# Mutating a minibinder against a response regulatory domain

The target is a response regulatory domain-containing protein from Rhodospirillales.

Target sequence: MVIDDERTVLQALNLLLEMWGYRVVTAESEGEAVDRLSIAGETPHAILADYRLREGRTGVQAIDRIRAESGAEVPGVIITGDTSTEGLRDARARGLTVLQKPVLPPHLQAVLTKVLREQPAGTA

Starting binder: SAEVTARLLVYTLELLYSMALKSDDAALVLRKARRFLKGVRGALGEYHYRKGQYFVRKIKEVADAQ

In silico complex, binder last:
Amino acid sequence: MVIDDERTVLQALNLLLEMWGYRVVTAESEGEAVDRLSIAGETPHAILADYRLREGRTGVQAIDRIRAESGAEVPGVIITGDTSTEGLRDARARGLTVLQKPVLPPHLQAVLTKVLREQPAGTA
Amino acid sequence: SAEVTARLLVYTLELLYSMALKSDDAALVLRKARRFLKGVRGALGEYHYRKGQYFVRKIKEVADAQ
Repeated sequence: MVIDDERTVLQALNLLLEMWGYRVVTAESEGEAVDRLSIAGETPHAILADYRLREGRTGVQAIDRIRAESGAEVPGVIITGDTSTEGLRDARARGLTVLQKPVLPPHLQAVLTKVLREQPAGTA
Repeated sequence: SAEVTARLLVYTLELLYSMALKSDDAALVLRKARRFLKGVRGALGEYHYRKGQYFVRKIKEVADAQ
């Protein structure tokens, strides 16, 4: 699952992840993410979310909701352009990996490989 | 930021070029690259768009050589 309010970033990430062999579900908001996961009837093996979403929402809040609704501690990666201590504290309190912008595709690939290796048979 | 986003979009095309060099099916990579650049055109200023077009042309050269 990939969550980012910038459609062009979602298009880039979707293309990269598919080229790397992942099955990808994308969403522009927390609400859309929950809706699409409900329709798919699956719990994602990992969530990649931008920290800042629209209307003051955060990727941490989206991951919290998905974890609560699925009943599973789904691993998450927070993408941030901000080195602020607040965003880092939020992510660390939930055991989330933080990936700072600019997103370097080799680093993203390595992080996702590690996160998904710790889960049975990966779908993102 | 818009600059950071534009850099990611162009870098995605550069990576697709690198993948095309290693692929048996560079024509498939070319089709994906063209669709991607068309879809993100509105997020790019002329500088980054021209850089994106450069990488699409490089991918086409690889596909034509196969």

Every structure and every change in binding described here comes from computation rather than measurement.

## Tyr11→Leu

The prediction for Tyr11→Leu is a large improvement in binding. In the binder's first helix, the tyrosine rests against the target's Pro105 and Pro106. Leucine keeps only Pro105, while binder Arg7 gains a contact with target Pro102. Removing the bulky ring may let the helix settle more comfortably against this proline-rich stretch. This variant becomes the parent, the design on which further mutations are made.

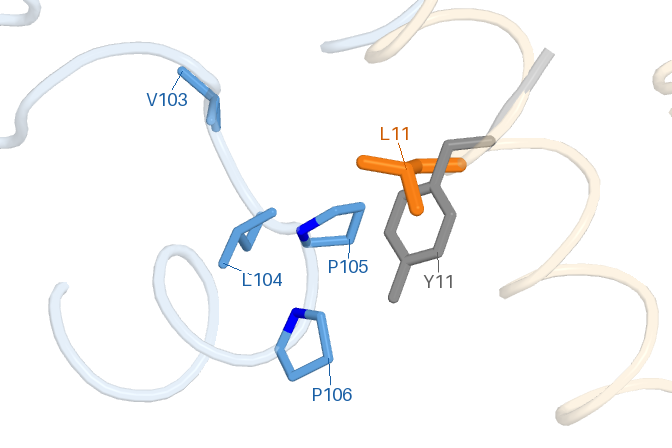
Tyr11→Leu, with the old side chain in gray, the new one in orange, and target Val103, Leu104, Pro105 and Pro106 in blue. Throughout, dashed lines are the polar contacts of just the one model drawn; a bond that most other predictions lack is treated as absent in the text.

## Thr12→Ile

Bearing Thr12→Ile, the binder is predicted to bind much less strongly than the parent. Threonine touches target Leu16, whereas isoleucine meets target Ala12. Nearby in the first helix, binder Val4, Thr5 and Arg7 lose their respective contacts with target Lys101, Val9 and Pro102. That pattern suggests the larger side chain nudges the helix out of place. Thr12 stays.

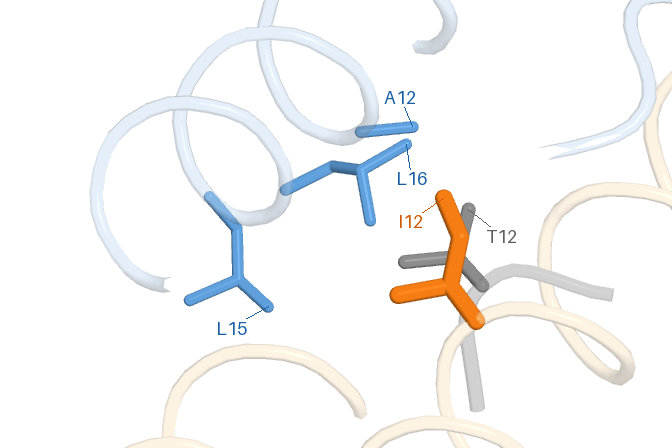
Thr12→Ile beside target Ala12, Leu15 and Leu16.

## Val4→Trp

With Val4→Trp applied, binding is expected to fall sharply. Near the start of the first helix, tryptophan reaches the same target loop residues as valine, Lys101 and Pro102. The losses are elsewhere, as binder Thr5, Arg7 and Leu8 part from target Val9, Pro102 and Val103, respectively. The large ring seems to fit only at its neighbors' expense, and the parent keeps valine.

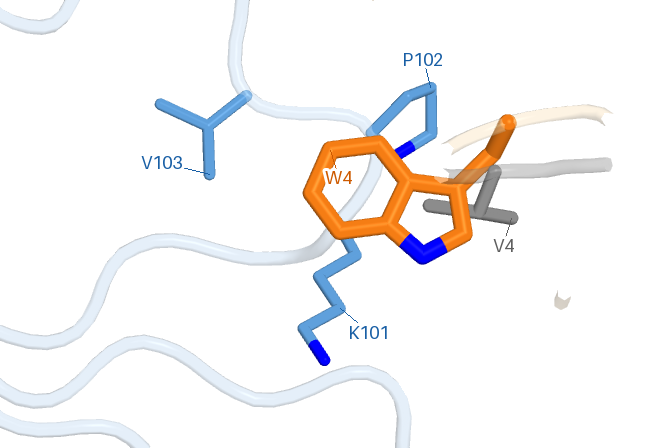
Val4→Trp with target Lys101, Pro102 and Val103.

## Leu9→Thr

According to the prediction, Leu9→Thr makes the binder far worse at holding the target. The parent's leucine extends from the first helix to target Thr8. The variant cannot be placed reliably on the target, so its contacts are unknown. A shorter, more polar side chain may fail to cover Thr8, and threonine is also less suited to a helix. Leu9 is retained.

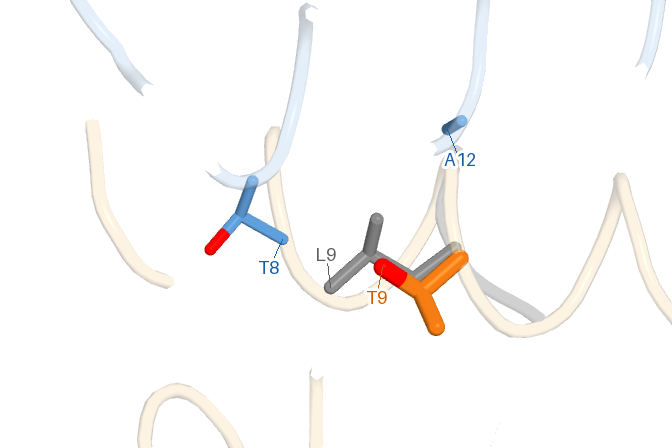
Leu9→Thr near target Thr8 and Ala12.

## Val40→Arg

For Val40→Arg, the computed verdict is a severe impairment. Val40 sits in the binder's second helix, nestled against target Thr8 and Gln11. No dependable arrangement emerges with arginine, whose long, charged side chain may be hard to accommodate where a compact, nonpolar one fits. The parent is unchanged.

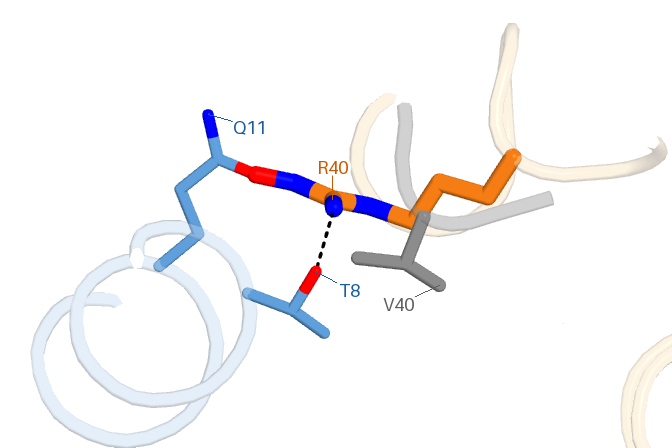
Val40→Arg next to target Thr8 and Gln11.

## Leu8→Val

Carrying Leu8→Val, the binder has a much weaker predicted grip. From the first helix, Leu8 bridges the target's helical Val9 and Ala12 and its loop residue Val103. The variant's position on the target is uncertain, but valine is a carbon shorter and plausibly leaves this hydrophobic pocket underfilled. The mutation is dropped.

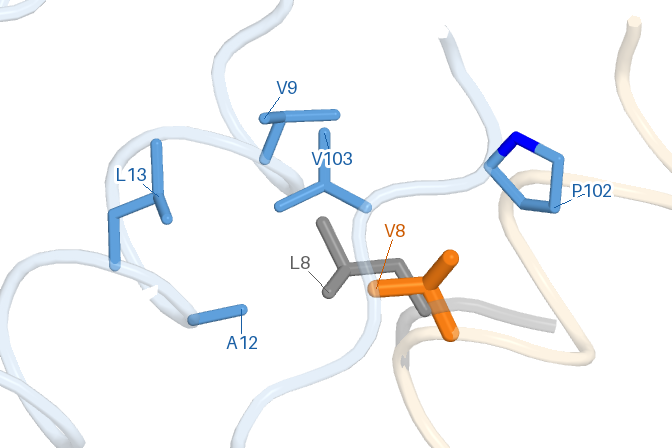
Leu8→Val among target Val9, Ala12, Leu13, Pro102 and Val103.

## Val40→Ser

With Val40→Ser in place, modelled binding is greatly reduced. There is no trustworthy structure to show what becomes of valine's contacts with target Thr8 and Gln11. Serine is small, so crowding is an unlikely cause. Taken with the arginine result, this suggests that the site needs a nonpolar surface of modest size. Val40 stays.

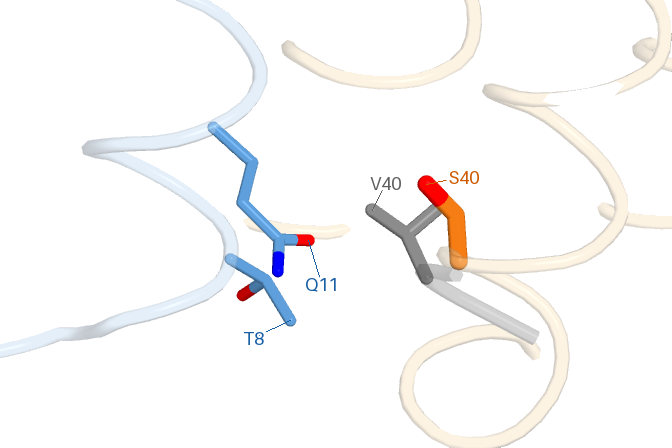
Val40→Ser alongside target Thr8 and Gln11.

## Phe36→Tyr

The prediction has Phe36→Tyr making the binder far worse at holding the target. Phe36, in the second helix, lies across target Gln11, Ala12 and Leu15. Tyrosine adds only a hydroxyl, yet leaves the complex poorly defined. That group may clash, or be buried without a hydrogen-bond partner to replace the water it gives up. Phenylalanine is kept.

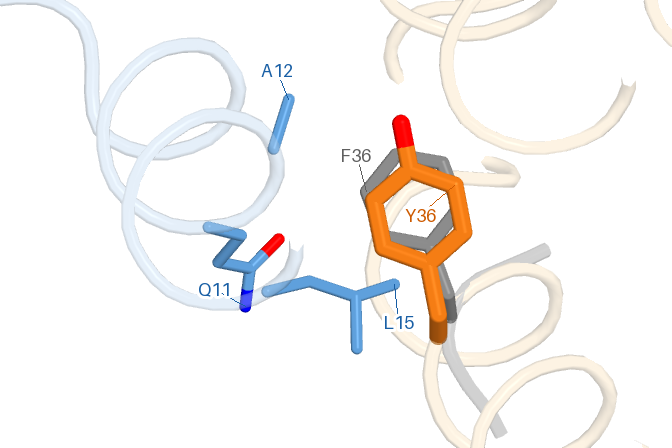
Phe36→Tyr with target Gln11, Ala12 and Leu15.

## Thr5→Val

The forecast for Thr5→Val is a major loss of binding. Early in the first helix, Thr5 hydrogen-bonds to target Glu6 and touches target Val9. Valine has nearly the same shape but carries a methyl in place of the hydroxyl. The missing hydrogen bond is therefore the likely cause, although the variant's structure is too uncertain to confirm it. Thr5 remains.

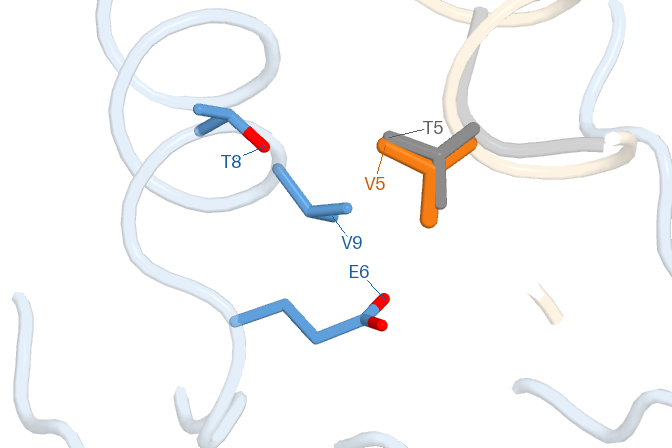
Thr5→Val near target Glu6, Thr8 and Val9.

## Leu16→Ala

Bearing Leu16→Ala, the binder is expected to bind far less strongly. The binder's Leu16, in the first helix, leans on the target's Leu15 and Met19. The alanine variant yields no clear binding geometry, and its lone methyl group is probably too short to reach those greasy side chains. The parent keeps its leucine.

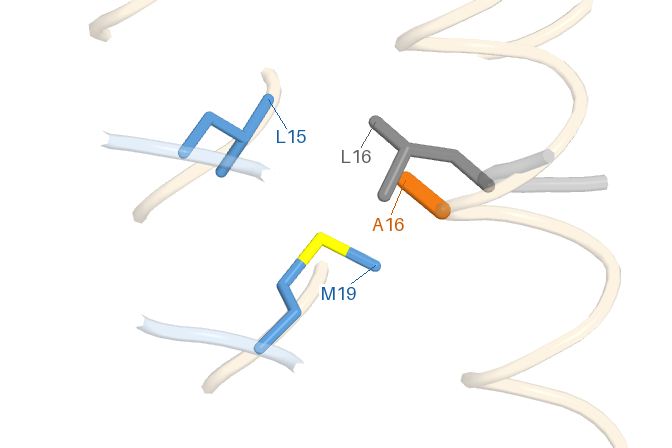
Binder Leu16→Ala beside target Leu15 and Met19.

## Leu9→Tyr

With Leu9→Tyr applied, predicted binding drops steeply. Leucine sits against target Thr8, but where tyrosine would lie is unresolved. Both a smaller and a larger hydroxyl-bearing residue fare badly here, which points to a preference for a medium-sized aliphatic side chain. Leu9 again stays.

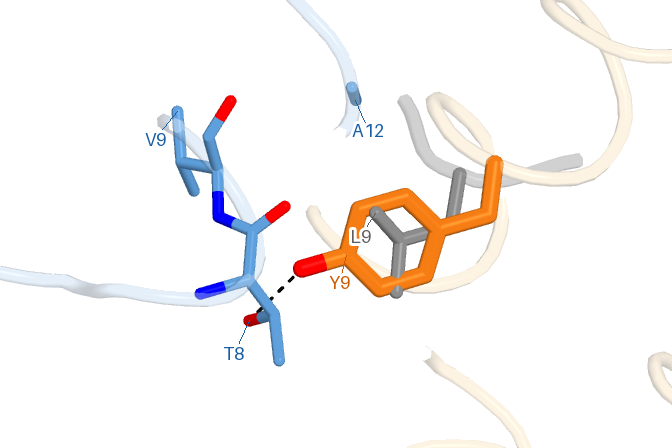
Leu9→Tyr with target Thr8, Val9 and Ala12.

## Ala43→Leu

According to the prediction, Ala43→Leu leaves the binder much less able to hold the target. Ala43, in the second helix, joins binder Leu9 and Val40 around target Thr8. When alanine makes a contact, the backbones are usually close, so leucine may wedge them apart. This is an inference from the parent, since the variant has no reliable placement. Alanine is retained.

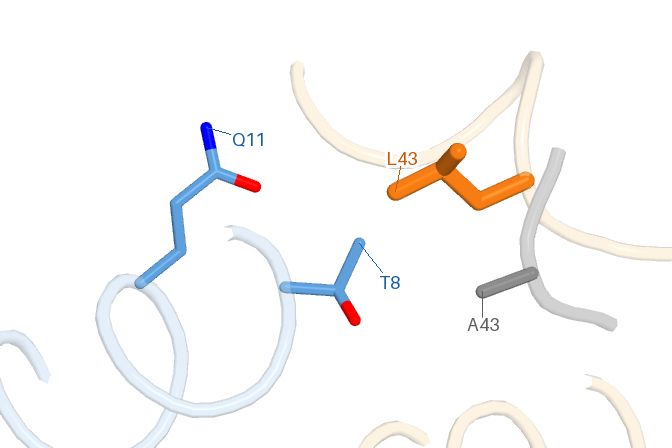
Ala43→Leu next to target Thr8 and Gln11.

## Leu8→Phe

For Leu8→Phe, the computed result is an improvement. Phenylalanine preserves leucine's contacts with target Val9, Ala12 and Val103, and extends to target Leu13 and Leu16. Elsewhere, binder Leu15 picks up target Pro106, while binder Thr5 loses target Val9. The ring appears to fill the hydrophobic pocket more completely, consistent with the ranking of valine below leucine and leucine below phenylalanine. This variant becomes the parent, carrying Leu11 and Phe8.

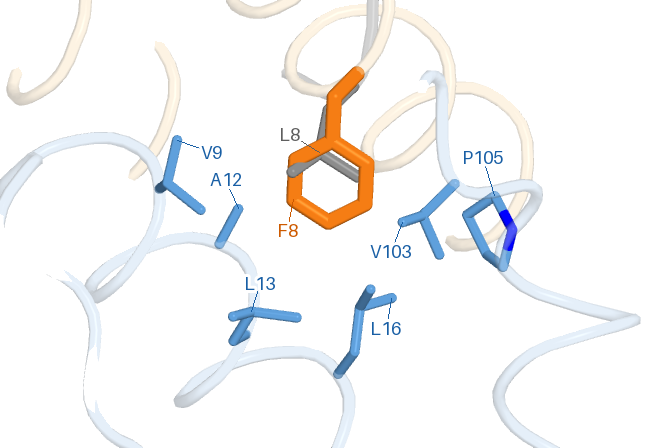
Leu8→Phe among target Val9, Ala12, Leu13, Leu16, Val103 and Pro105.

## Lys32→Leu

Carrying Lys32→Leu, the binder is modelled as binding much more weakly than the new parent. At this second-helix position, both lysine and leucine touch target Leu15 and Met19, so the contacts do not explain the loss. Lysine's ability to offer a nonpolar stem while keeping its charged tip in water may matter. Lys32 stays.

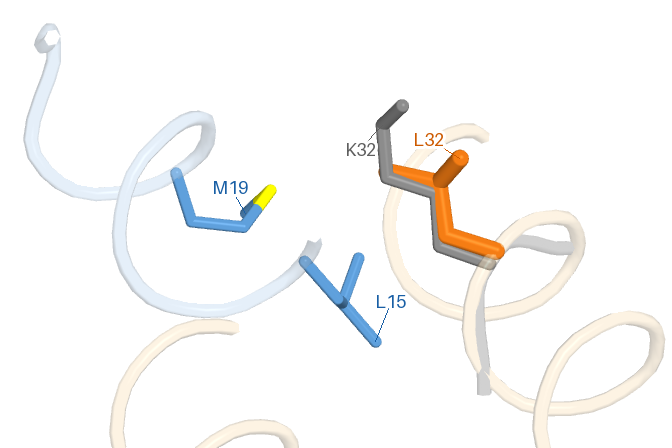
Lys32→Leu beside target Leu15 and Met19.

## Val4→Trp alongside Phe8

With Val4→Trp applied to the Phe8 parent, predicted binding is again greatly reduced. Tryptophan keeps valine's contacts with target Lys101 and Pro102 and adds target Val9. Binder Thr5 also gains packing against target Glu6 and Val9, but binder Leu15 loses target Pro106. The contacts alone do not account for so large a drop, though the ring may tilt the helix unfavorably. Val4 is kept.

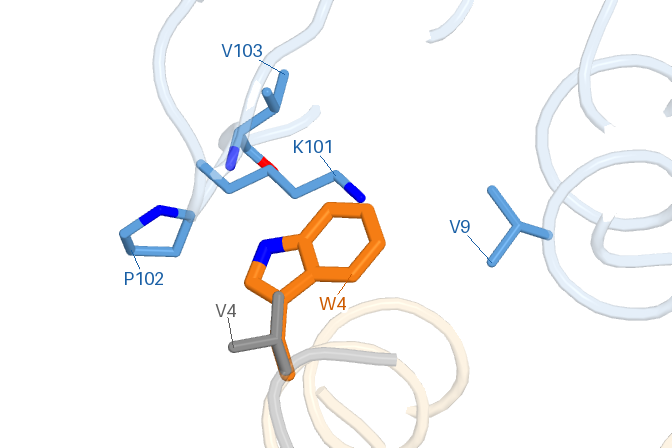
Val4→Trp with target Val9, Lys101, Pro102 and Val103.

## Thr12→Met

By the prediction, Thr12→Met makes the binder far worse at holding the target. In this parent, Thr12 fits against target Ala12 and Leu16, while the methionine variant has no well-determined fit. Both branched isoleucine and flexible methionine do poorly, suggesting that there is little room here, even for side chains that match the nonpolar surroundings. Threonine remains.

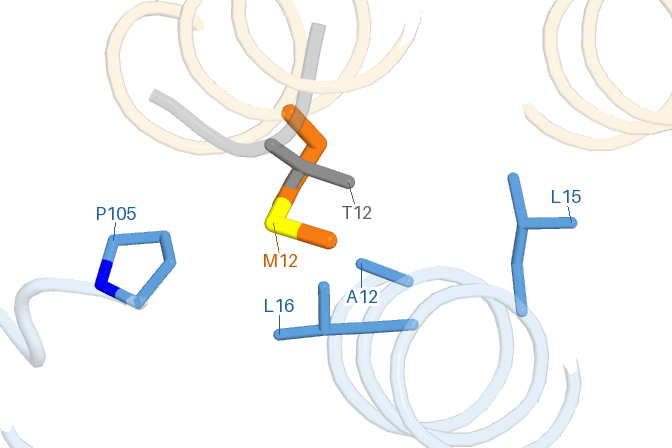
Thr12→Met near target Ala12, Leu15, Leu16 and Pro105.

## Leu15→His

The prediction for Leu15→His is a gain in binding. The binder's Leu15, in the first helix, contacts target Leu16, Trp20, Pro105 and Pro106. Histidine gives up Pro106, keeps the others and forms a hydrogen bond to Trp20. Its ring can pack against nonpolar neighbors while a ring nitrogen accepts a bond from tryptophan's NH, a combination that probably explains the gain. His15 joins Phe8 and Leu11 in the new parent.

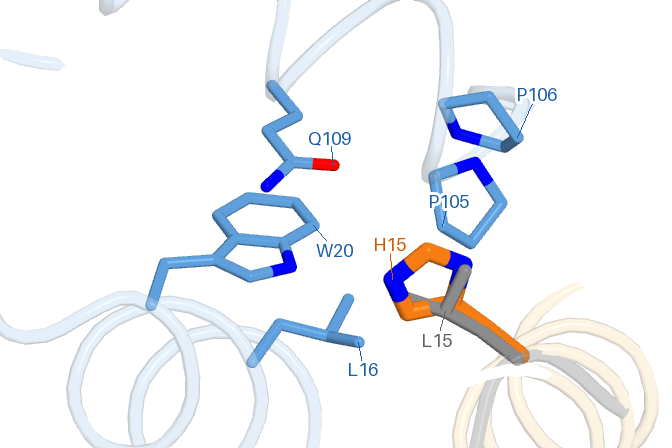
Binder Leu15→His with target Leu16, Trp20, Pro105, Pro106 and Gln109.

## Gly39→Asn

Bearing Gly39→Asn, the binder is predicted to bind about as strongly as the parent. Glycine and asparagine alike only graze target Gln11 from the second helix, and binder Val40 loses its contact with that residue in the variant. Position 39 seems peripheral enough to accept this side chain without benefiting from it. The parent keeps glycine.

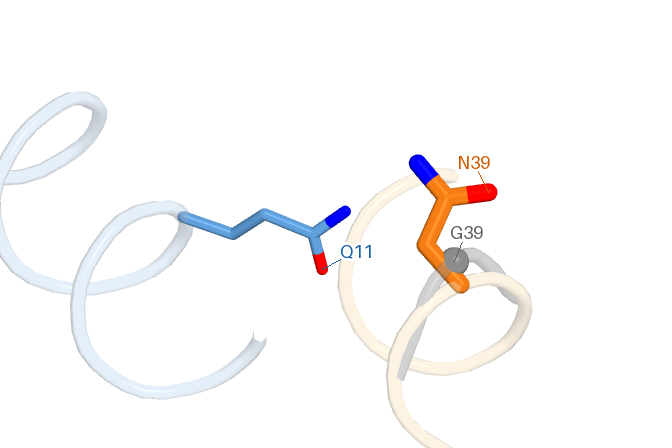
Gly39→Asn beside target Gln11.

## Leu11→Asp

With Leu11→Asp applied, binding is expected to be roughly maintained. In this parent, Leu11 touches target Leu104 and Pro105, whereas aspartate reaches only Pro105. A short, charged residue doing about as well suggests that the earlier Tyr11→Leu gain owes more to removing the ring than to leucine's hydrophobicity. Leu11 stays.

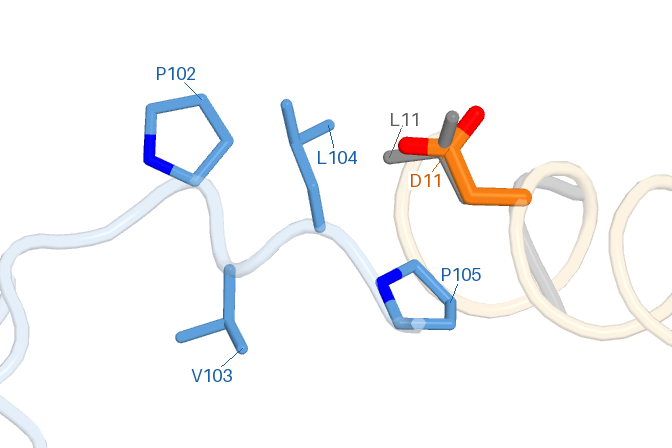
Leu11→Asp with target Pro102, Val103, Leu104 and Pro105.

## Leu8→Phe, Tyr11→Leu and Leu15→His together

The best-ranked design in the series combines these three first-helix mutations. Its predicted binding is far better than the starting design's, and its interface is modelled with confidence.

Final binder: SAEVTARFLVLTLEHLYSMALKSDDAALVLRKARRFLKGVRGALGEYHYRKGQYFVRKIKEVADAQ

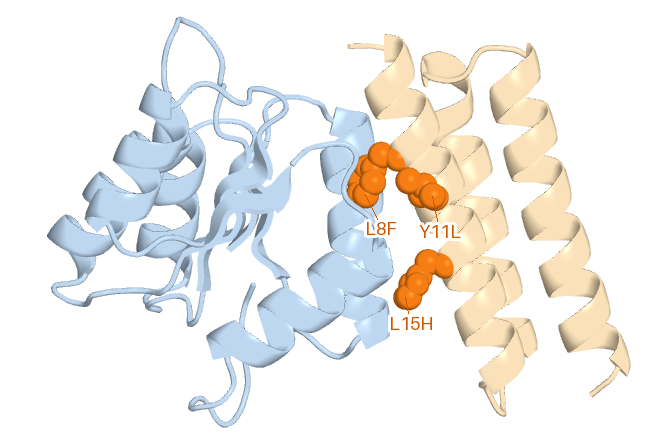
The whole final complex, with the target in pale blue, the binder in pale orange and the side chains that differ from the start as orange spheres.

## What this target wants from a binder

The predictions favor a mostly nonpolar face built from two helices, with bulk placed selectively. Binder position 8 rewards a large hydrophobic side chain, with phenylalanine filling the pocket lined by target Val9, Ala12, Leu13, Leu16 and Val103. Polar groups are favored where they have a partner: binder Thr5 with target Glu6, and binder His15 with target Trp20.

Around target Thr8, the preferred fit is snug and aliphatic, supplied by binder Leu9, Val40 and Ala43. Farther along that target helix, the surface around Leu15 is best covered by binder Leu16, Phe36 and Lys32. Binder position 11 accepts leucine or aspartate but does poorly with tyrosine, and position 39 tolerates glycine or asparagine.

The predictions argue against adding bulk at binder positions 4, 12 and 43, shortening the side chains at 8 and 16, and introducing polar groups at 9, 36 and 40. They also disfavor swapping binder Thr5 or Lys32 for the nonpolar residues tried. On this target, extra hydrophobic surface appears to help where there is a pocket to receive it.